Designing a nanobody against 1,4-dihydroxy-2-naphthoyl-CoA hydrolase

The most distinctive residue at this site is a valine on one of the target's strands, whose backbone hydrogen bonds directly with the backbone of the nanobody's CDR3. The target is 1,4-dihydroxy-2-naphthoyl-CoA hydrolase from Gammaproteobacteria. All structures and binding outcomes here are computed predictions, not measurements.

Target sequence: MTERTLNAEVVIMTSFQDADPMGVIYHGNYFRYFEEARRVMMEKIDYGYLAMSASGYMWPIIDTAVRYVKPIQFNQEIRVTATLTEYENRLRTDYVIYDAESGKRLTKGHTTQVAVSIDEQEMCFVSPKALTDRLEAYFNAA

Starting nanobody: QVQLVESGGGLVQVGGSLRLSCVVSGSTLSISSIGWYRQAPGKRREMVADIFVLGETNYAGSVKGRFTISRDNAKKTSYLQMNNVKPEDTGVYYCRLDRFGAYWGQGTQVTVSS

Co-folded model of the target and the binder:
């Protein structure tokens, strides 16, 4: 059986504008790094922000967590991975940030998103076919 | 400026093989994830394969077991080895560099003839 995994990786050079006065990346800016990796991951199944909106859904984040294992400095090359771990009722994405040079793990985190119908403004208990059909197309053999 | 140039496309018979290349050039290029996408006429662009910085590979289900992605960091080149090609593999193949801002090549045409 082939493992069914959707993931992505992006490399980012951290910016001074993201850092606090000590040169350490401000805690809130980590979500921007997660978002870059998630954007690439979702684009792999043709379900980026424009496609989500066109399908009639918003996908707000309802839960998130971050574990800061080692601080990230500005002007640091980081490698950010995103892995889709749950999709049937919610979108759960797990993230890891590595130092691109040493390979050391710096951060772990996740986000959980839910589909909300734009027209009805109601939360969906089951992920819409717009998502699941795209995932099946990506995973299925010819 | 970062530039990606695909080559190696062309006509190939069903069941045959073809190797595509993507050469990455730029003054500050470091090792990044590289992906291959394809687009047939009238269809959306779809992911085919990617390879991460440390060598992990991923494949769309439609090509798994038939295509192999690799790279040579010294030559700044990614390869897509296409084996046992099928008519549905026809399309323009693009490489993509997954760094902040994403960079695309211009594409190379692959046509599978019966």
């Amino acid at each position: 059986m082939t493992e069914r995994t959707l993931n992505a990786e992006v490399v980012i050079m951290t910016s001074f504008q993201d850092a606090d006065p000590m040169g350490v990346i401000y805690h809130g800016n980590y979500f921007r790094y997660f978002e870059e990796a998630r954007r690439v991951m979702m684009e792999k199944i043709d379900y980026g922000y424009l496609a989500m909106s066109a399908s009639g859904y918003m996908w707000p984040i309802i839960d998130t967590a971050v574990r800061y294992v080692k601080p990230i400095q500005f002007n640091q090359e980081i490698r950010v991975t995103a892995t889709l771990t749950e999709y049937e009722n919610r979108l759960r994405t797990d993230y890891v940030i590595y130092d691109a040079e040493s390979g050391k793990r710096l951060t772990k985190g996740h986000t959980t998103q839910v589909a909300v119908s734009i027209d009805e403004q109601e939360m969906c208990f089951v992920s819409p076919k717009a998502l699941t059909d795209r995932l099946e197309a990506y995973f299925n053999a010819a | 400026q970062v530039q990606l140039v695909e080559s190696g496309g062309g006509l190939v018979q069903v069941g045959g093989s073809l190797r595509l290349s993507c050469v990455v050039s730029g003054s500050t290029l470091s090792i990044s994830s590289i992906g291959w996408y394809r687009q047939a006429p009238g269809k959306r662009r779809e992911m085919v394969a990617d390879i991460f910085v440390l060598g992990e590979t991923n494949y769309a289900g439609s090509v798994k077991g038939r295509f192999t992605i690799s790279r040579d960091n010294a030559k700044k080149t990614s390869y897509l080895q296409m084996n046992n090609v099928k008519p549905e593999d026809t399309g323009v193949y693009y490489c993509r560099l997954d760094r902040f801002g994403a960079y695309w090549g211009q594409g190379t045409q692959v046509t599978v003839s019966s």

Numbering runs sequentially along each chain, without an antibody scheme. That valine is target V11, held by binder D98 and F100. CDR2 lies along target N7, A8 and E9, while the framework meets target K44, D46 and Y138. Each design is built on and compared with the best one so far, which I call the template.

1. Basically, S33->R in CDR1 pushes predicted binding sharply downward. The serine hydrogen bonds to target E9, whereas the arginine design cannot be placed reliably on the target. Arginine near a glutamate looks attractive on paper, but there is probably too little room for it this close to the strand. The starting nanobody remains the template.

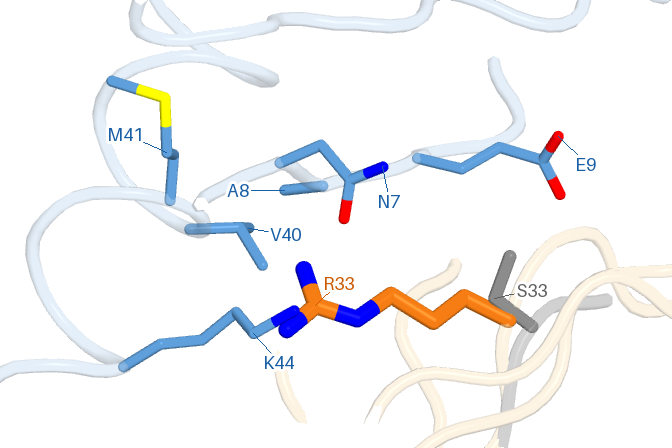
S33->R laid onto the earlier pose, with the old side chain in gray, the new one in orange, and target N7, A8, E9, V40, M41 and K44 in blue. Here and below, any dashes link polar atoms that lie close in one sampled model; the text follows the consensus of the predictions, so the two can differ.

2. Upon F100->Y in CDR3, the complex is predicted to form more readily. Tyrosine keeps the backbone hydrogen bond with target V11 and the packing against E36, and it adds packing on target I12 and a hydrogen bond to R32. The likely benefit is that the ring still covers the surface while its new hydroxyl reaches a polar partner. This design becomes the template.

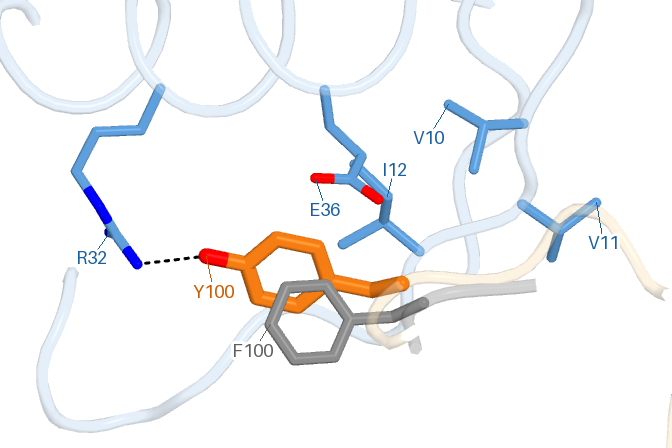
F100->Y with target V10, V11, I12, R32 and E36.

3. With N58->T in CDR2, the modelled affinity falls steeply. The asparagine hydrogen bonds to target N7, and with threonine no convincing binding arrangement emerges. Threonine is shorter and branches next to the backbone, which might fit poorly here, but the contacts do not establish a cause. The template keeps N58.

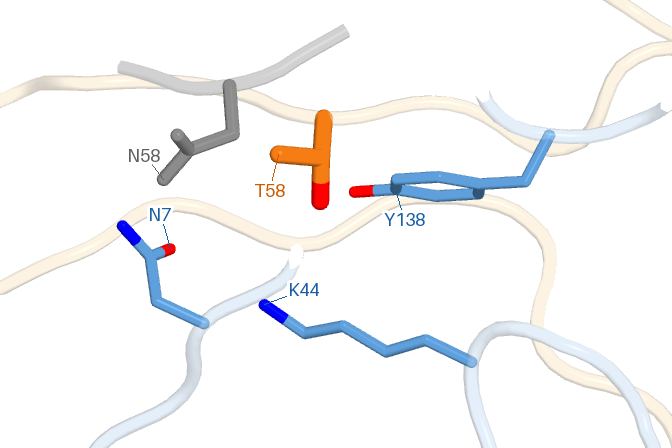
N58->T with target N7, K44 and Y138.

4. Together, S30->H in CDR1 and F52->H in CDR2 push predicted binding far downward. In the template, S30 has no lasting contact, while F52 lies across target N7, A8 and E9. The new design has no dependable pose. I suspect that a smaller, more polar ring covers that strand less well, though the paired substitutions cannot be separated. Both are dropped.

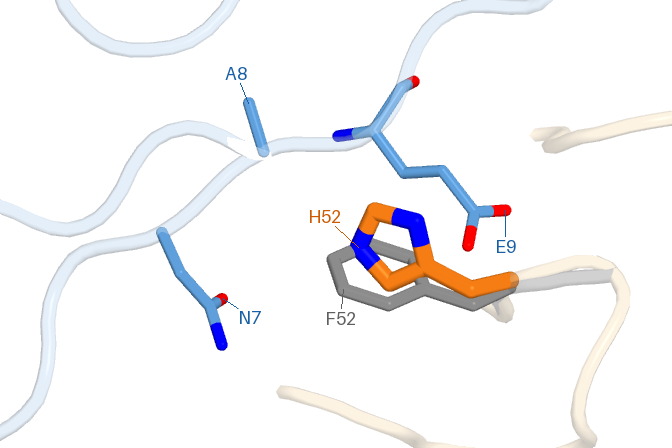
F52->H laid onto the earlier pose, beside target N7, A8 and E9.

5. Upon T28->S in CDR1 and V53->T in CDR2, the modelled complex forms more readily. Position 28 makes no stable contact before or after. V53 packs against target E9 and R79 and has a backbone hydrogen bond to E9. Threonine retains those E9 contacts and adds a hydrogen bond to the same glutamate, although the R79 packing drops out, as does that of binder Y100 on target E36. Offering a carboxylate a hydroxyl with little change in shape plausibly explains the gain, but neither substitution is tested alone. Both enter the template.

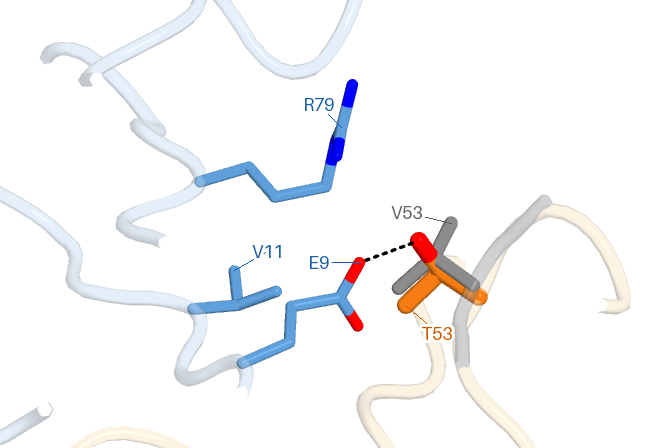
V53->T with target E9, V11 and R79.

6. With S33->H in CDR1 and R96->A in CDR3, the expected affinity falls a long way. In the template, S33 only grazes target E9, and R96 forms a salt bridge with target E43. After the substitutions, the binder's placement becomes uncertain. Extra bulk at 33, the missing charge pair or both could be responsible. The template is unchanged.

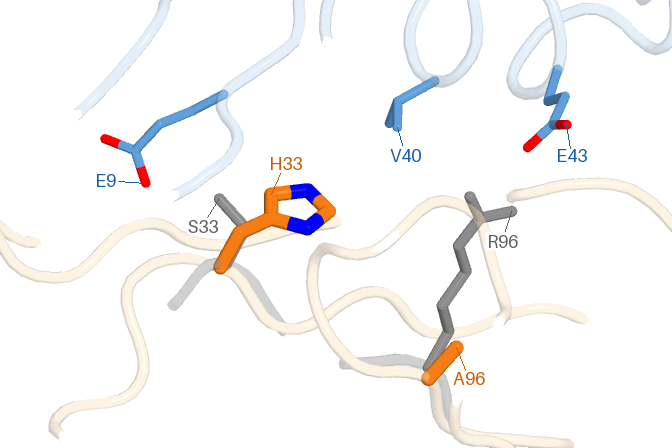
S33->H and R96->A laid onto the earlier pose, with target E9, V40 and E43.

7. Basically, F52->Y drives computed binding strongly downward. Phenylalanine rests on target N7, A8 and E9, but tyrosine finds no consistent partner and the whole binder shifts. Binder T53 loses its packing on target E9, binder E56 its hydrogen bond to target N7, and binder A60 its packing on target Y138. The same added hydroxyl that is favored at position 100 seems to lack either room or a partner here. F52 stays.

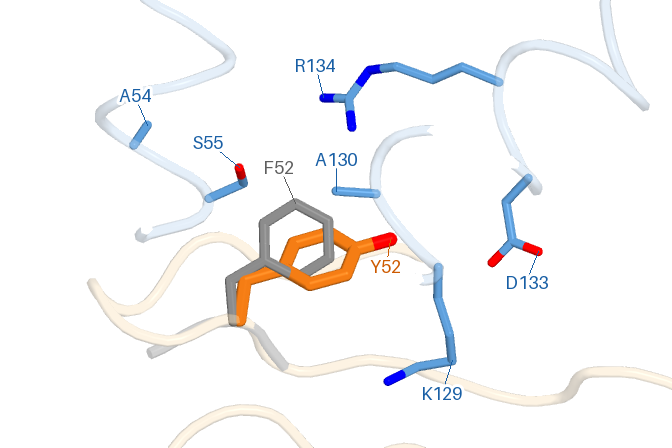
F52->Y with the old binder laid onto the new pose, showing target A54, S55, K129, A130, D133 and R134.

8. Upon A102->T in CDR3, the complex is expected to form more readily. Alanine has no regular contact with the target, whereas threonine hydrogen bonds to R39 on a target helix. A small polar side chain apparently puts an idle position to work, and the design comes out ahead even though binder T53 loses its packing on target E9. T102 is carried forward in the new template.

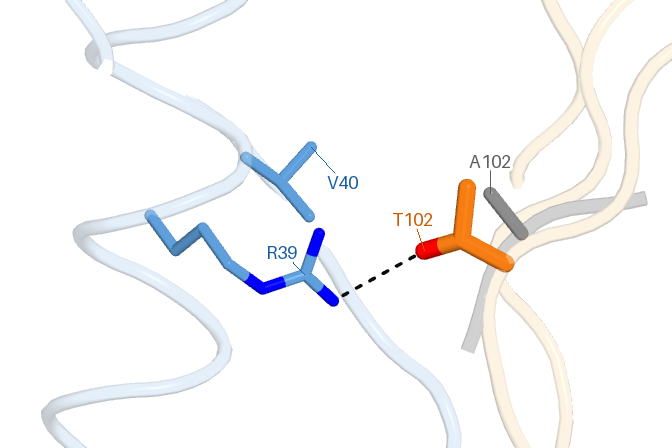
A102->T with target R39 and V40.

9. With F52->R in CDR2 and D98->Y in CDR3, the predicted affinity falls. R52 still packs on target A8 and E9 and hydrogen bonds to both the backbone and side chain of N7, but it brings a positive charge close to target K44. Y98 keeps the backbone bond with target V11 and the contact with V40, while trading target V10 for K44. Elsewhere, hydrogen bonds appear from binder S33, M47 and Y100 to target E9, K44 and R32, respectively. Against that, binder E56 loses its bond to target N7, and Y100 its packing on target V11 and M13. Repulsion and lost packing may outweigh the new hydrogen bonds, though neither substitution can be blamed alone. Neither is kept.

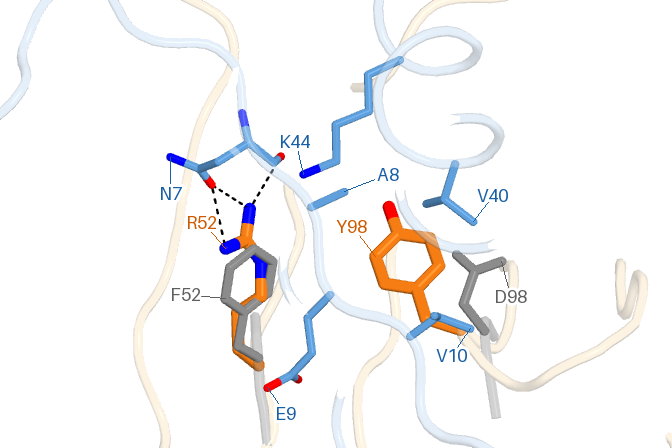
F52->R and D98->Y with target N7, A8, E9, V10, V40 and K44.

10. Combining N58->Q with Y100->L pushes modelled binding steeply downward. In this template, N58 only brushes target N7, K44 and Y138. Y100 does much more, pairing with the backbone of target V11, packing over V11, I12, M13 and E77, and hydrogen bonding to E77. The new design yields no trustworthy pose. Leucine's lack of a ring and hydroxyl is a reasonable suspect, but design 3 shows that position 58 can matter too. The template stands.

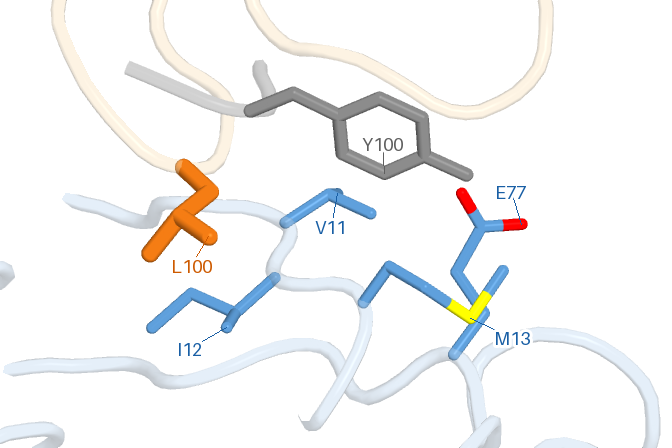
Y100->L with target V11, I12, M13 and E77.

11. Upon S33->K in CDR1 and R99->I in CDR3, the complex is predicted to form far less readily. S33 sits against target E9 and hydrogen bonds to its backbone, while R99 lies on target V11 and forms a salt bridge with target E77. The substituted binder has no well-defined placement. Isoleucine cannot supply that charge pair, and lysine may crowd the strand, as suspected for arginine and histidine at 33. Both substitutions are discarded.

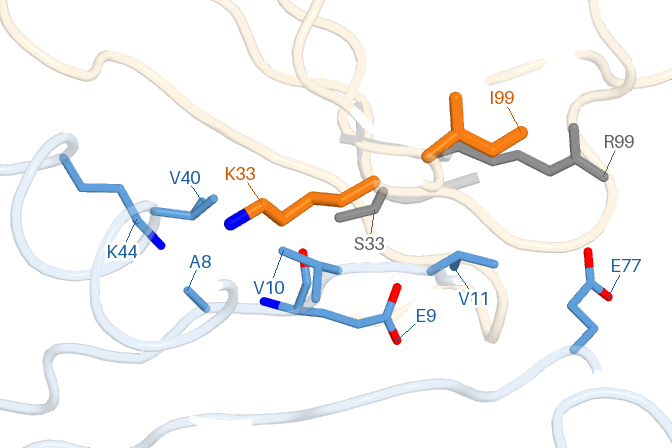
S33->K and R99->I laid onto the earlier pose, with target A8, E9, V10, V11, V40, K44 and E77.

12. With N58->P, the computed affinity stays about where it was. Proline lightly touches target N7 and Y138, much as asparagine does, though it no longer reaches K44. Binder I31 gains packing on target V11, and binder M47 gains a backbone hydrogen bond with target K44. This template therefore seems not to need an amide at 58. The contacts do not explain why proline is tolerated when threonine fares so poorly on an earlier template. N58 is retained.

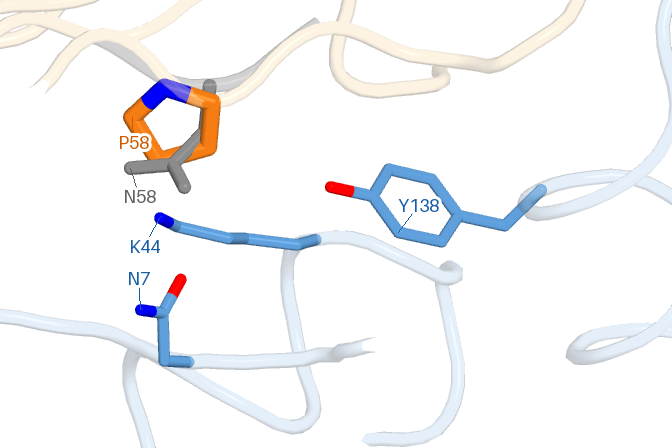
N58->P with target N7, K44 and Y138.

13. Basically, L54->D in CDR2 plus R99->F in CDR3 sends predicted binding far downward. Leucine leans on target R79, but aspartate makes no lasting contact despite its complementary charge. F99 preserves the packing on target V11 and gives up the salt bridge with target E77. Either loss could matter, and opposite charges evidently do not guarantee a salt bridge. The template keeps both original residues.

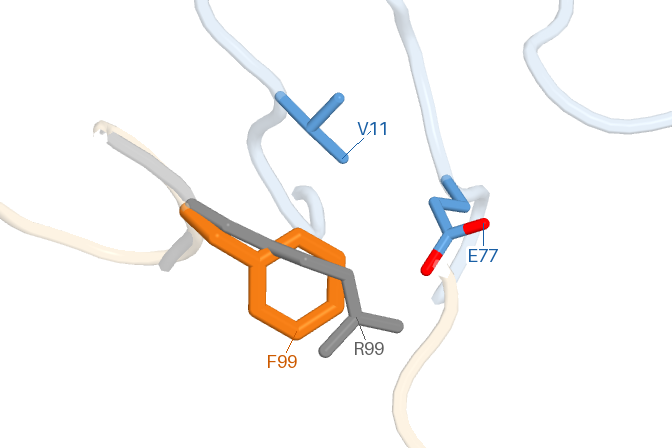
R99->F with target V11 and E77.

14. Upon R96->E in CDR3, the modelled complex forms much less readily. Arginine pairs with target E43, despite lying near the positive charge of target R39. Glutamate picks up no salt bridge with R39 and merely skims target V40. Since this substitution comes alone, it is good evidence that the position suits a positive charge facing E43, which also fits design 6. R96 stays.

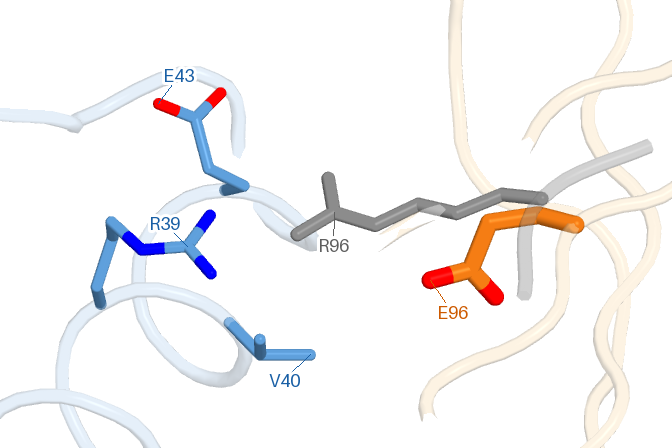
R96->E with target R39, V40 and E43.

15. With L54->Q in CDR2, the expected affinity is essentially unchanged. Leucine's packing against target R79 dwindles to a glancing contact with glutamine, so that packing probably contributes little. This points toward R99->F as the trouble in design 13, although aspartate at 54 could carry its own penalty. The template keeps L54.

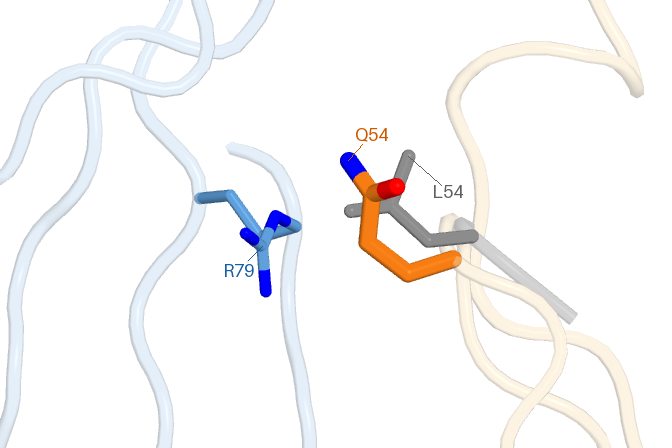
L54->Q with target R79.

The best overall is design 8, which carries T28->S, V53->T, F100->Y and A102->T. It is predicted to bind far better than the starting nanobody, and its interface is modelled with confidence.

Final sequence: QVQLVESGGGLVQVGGSLRLSCVVSGSSLSISSIGWYRQAPGKRREMVADIFTLGETNYAGSVKGRFTISRDNAKKTSYLQMNNVKPEDTGVYYCRLDRYGTYWGQGTQVTVSS

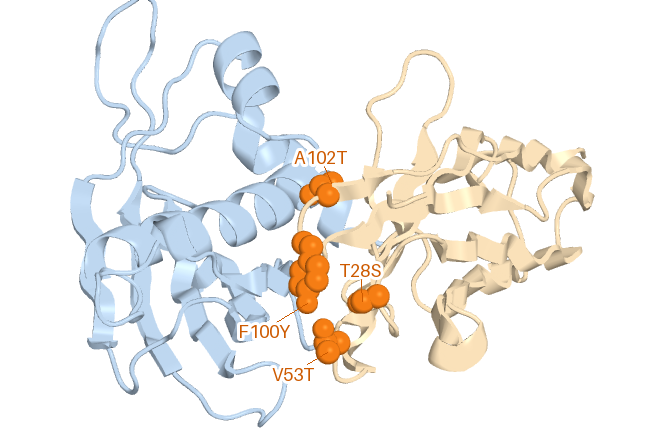
The whole final complex, with the target in pale blue, the binder in pale orange, and side chains that differ from the start as orange spheres.

The predictions favor a binder that follows the target strand from N7 to M13 closely. That means a small serine at binder position 33, phenylalanine at 52, and backbone pairing from 98 and 100 to target V11. The improved designs add hydroxyls within reach of charged partners: binder T53 to target E9, binder Y100 to target E77 in the final model, and binder T102 to target R39.

Around the strand, they favor arginines at binder 96 and 99, facing target E43 and E77, with the firmer evidence at 96. The salt bridge from binder D50 to target K44 and the framework contacts with target Y138 are present at both start and finish, but go untested. Binder 54 accepts glutamine and 58 accepts proline, without predicted gain. What the predictions suggest avoiding is bulk at 33, polar or charged replacements for F52, threonine at 58, an acid at 96, and combinations that remove R99 or the aromatic ring at 100.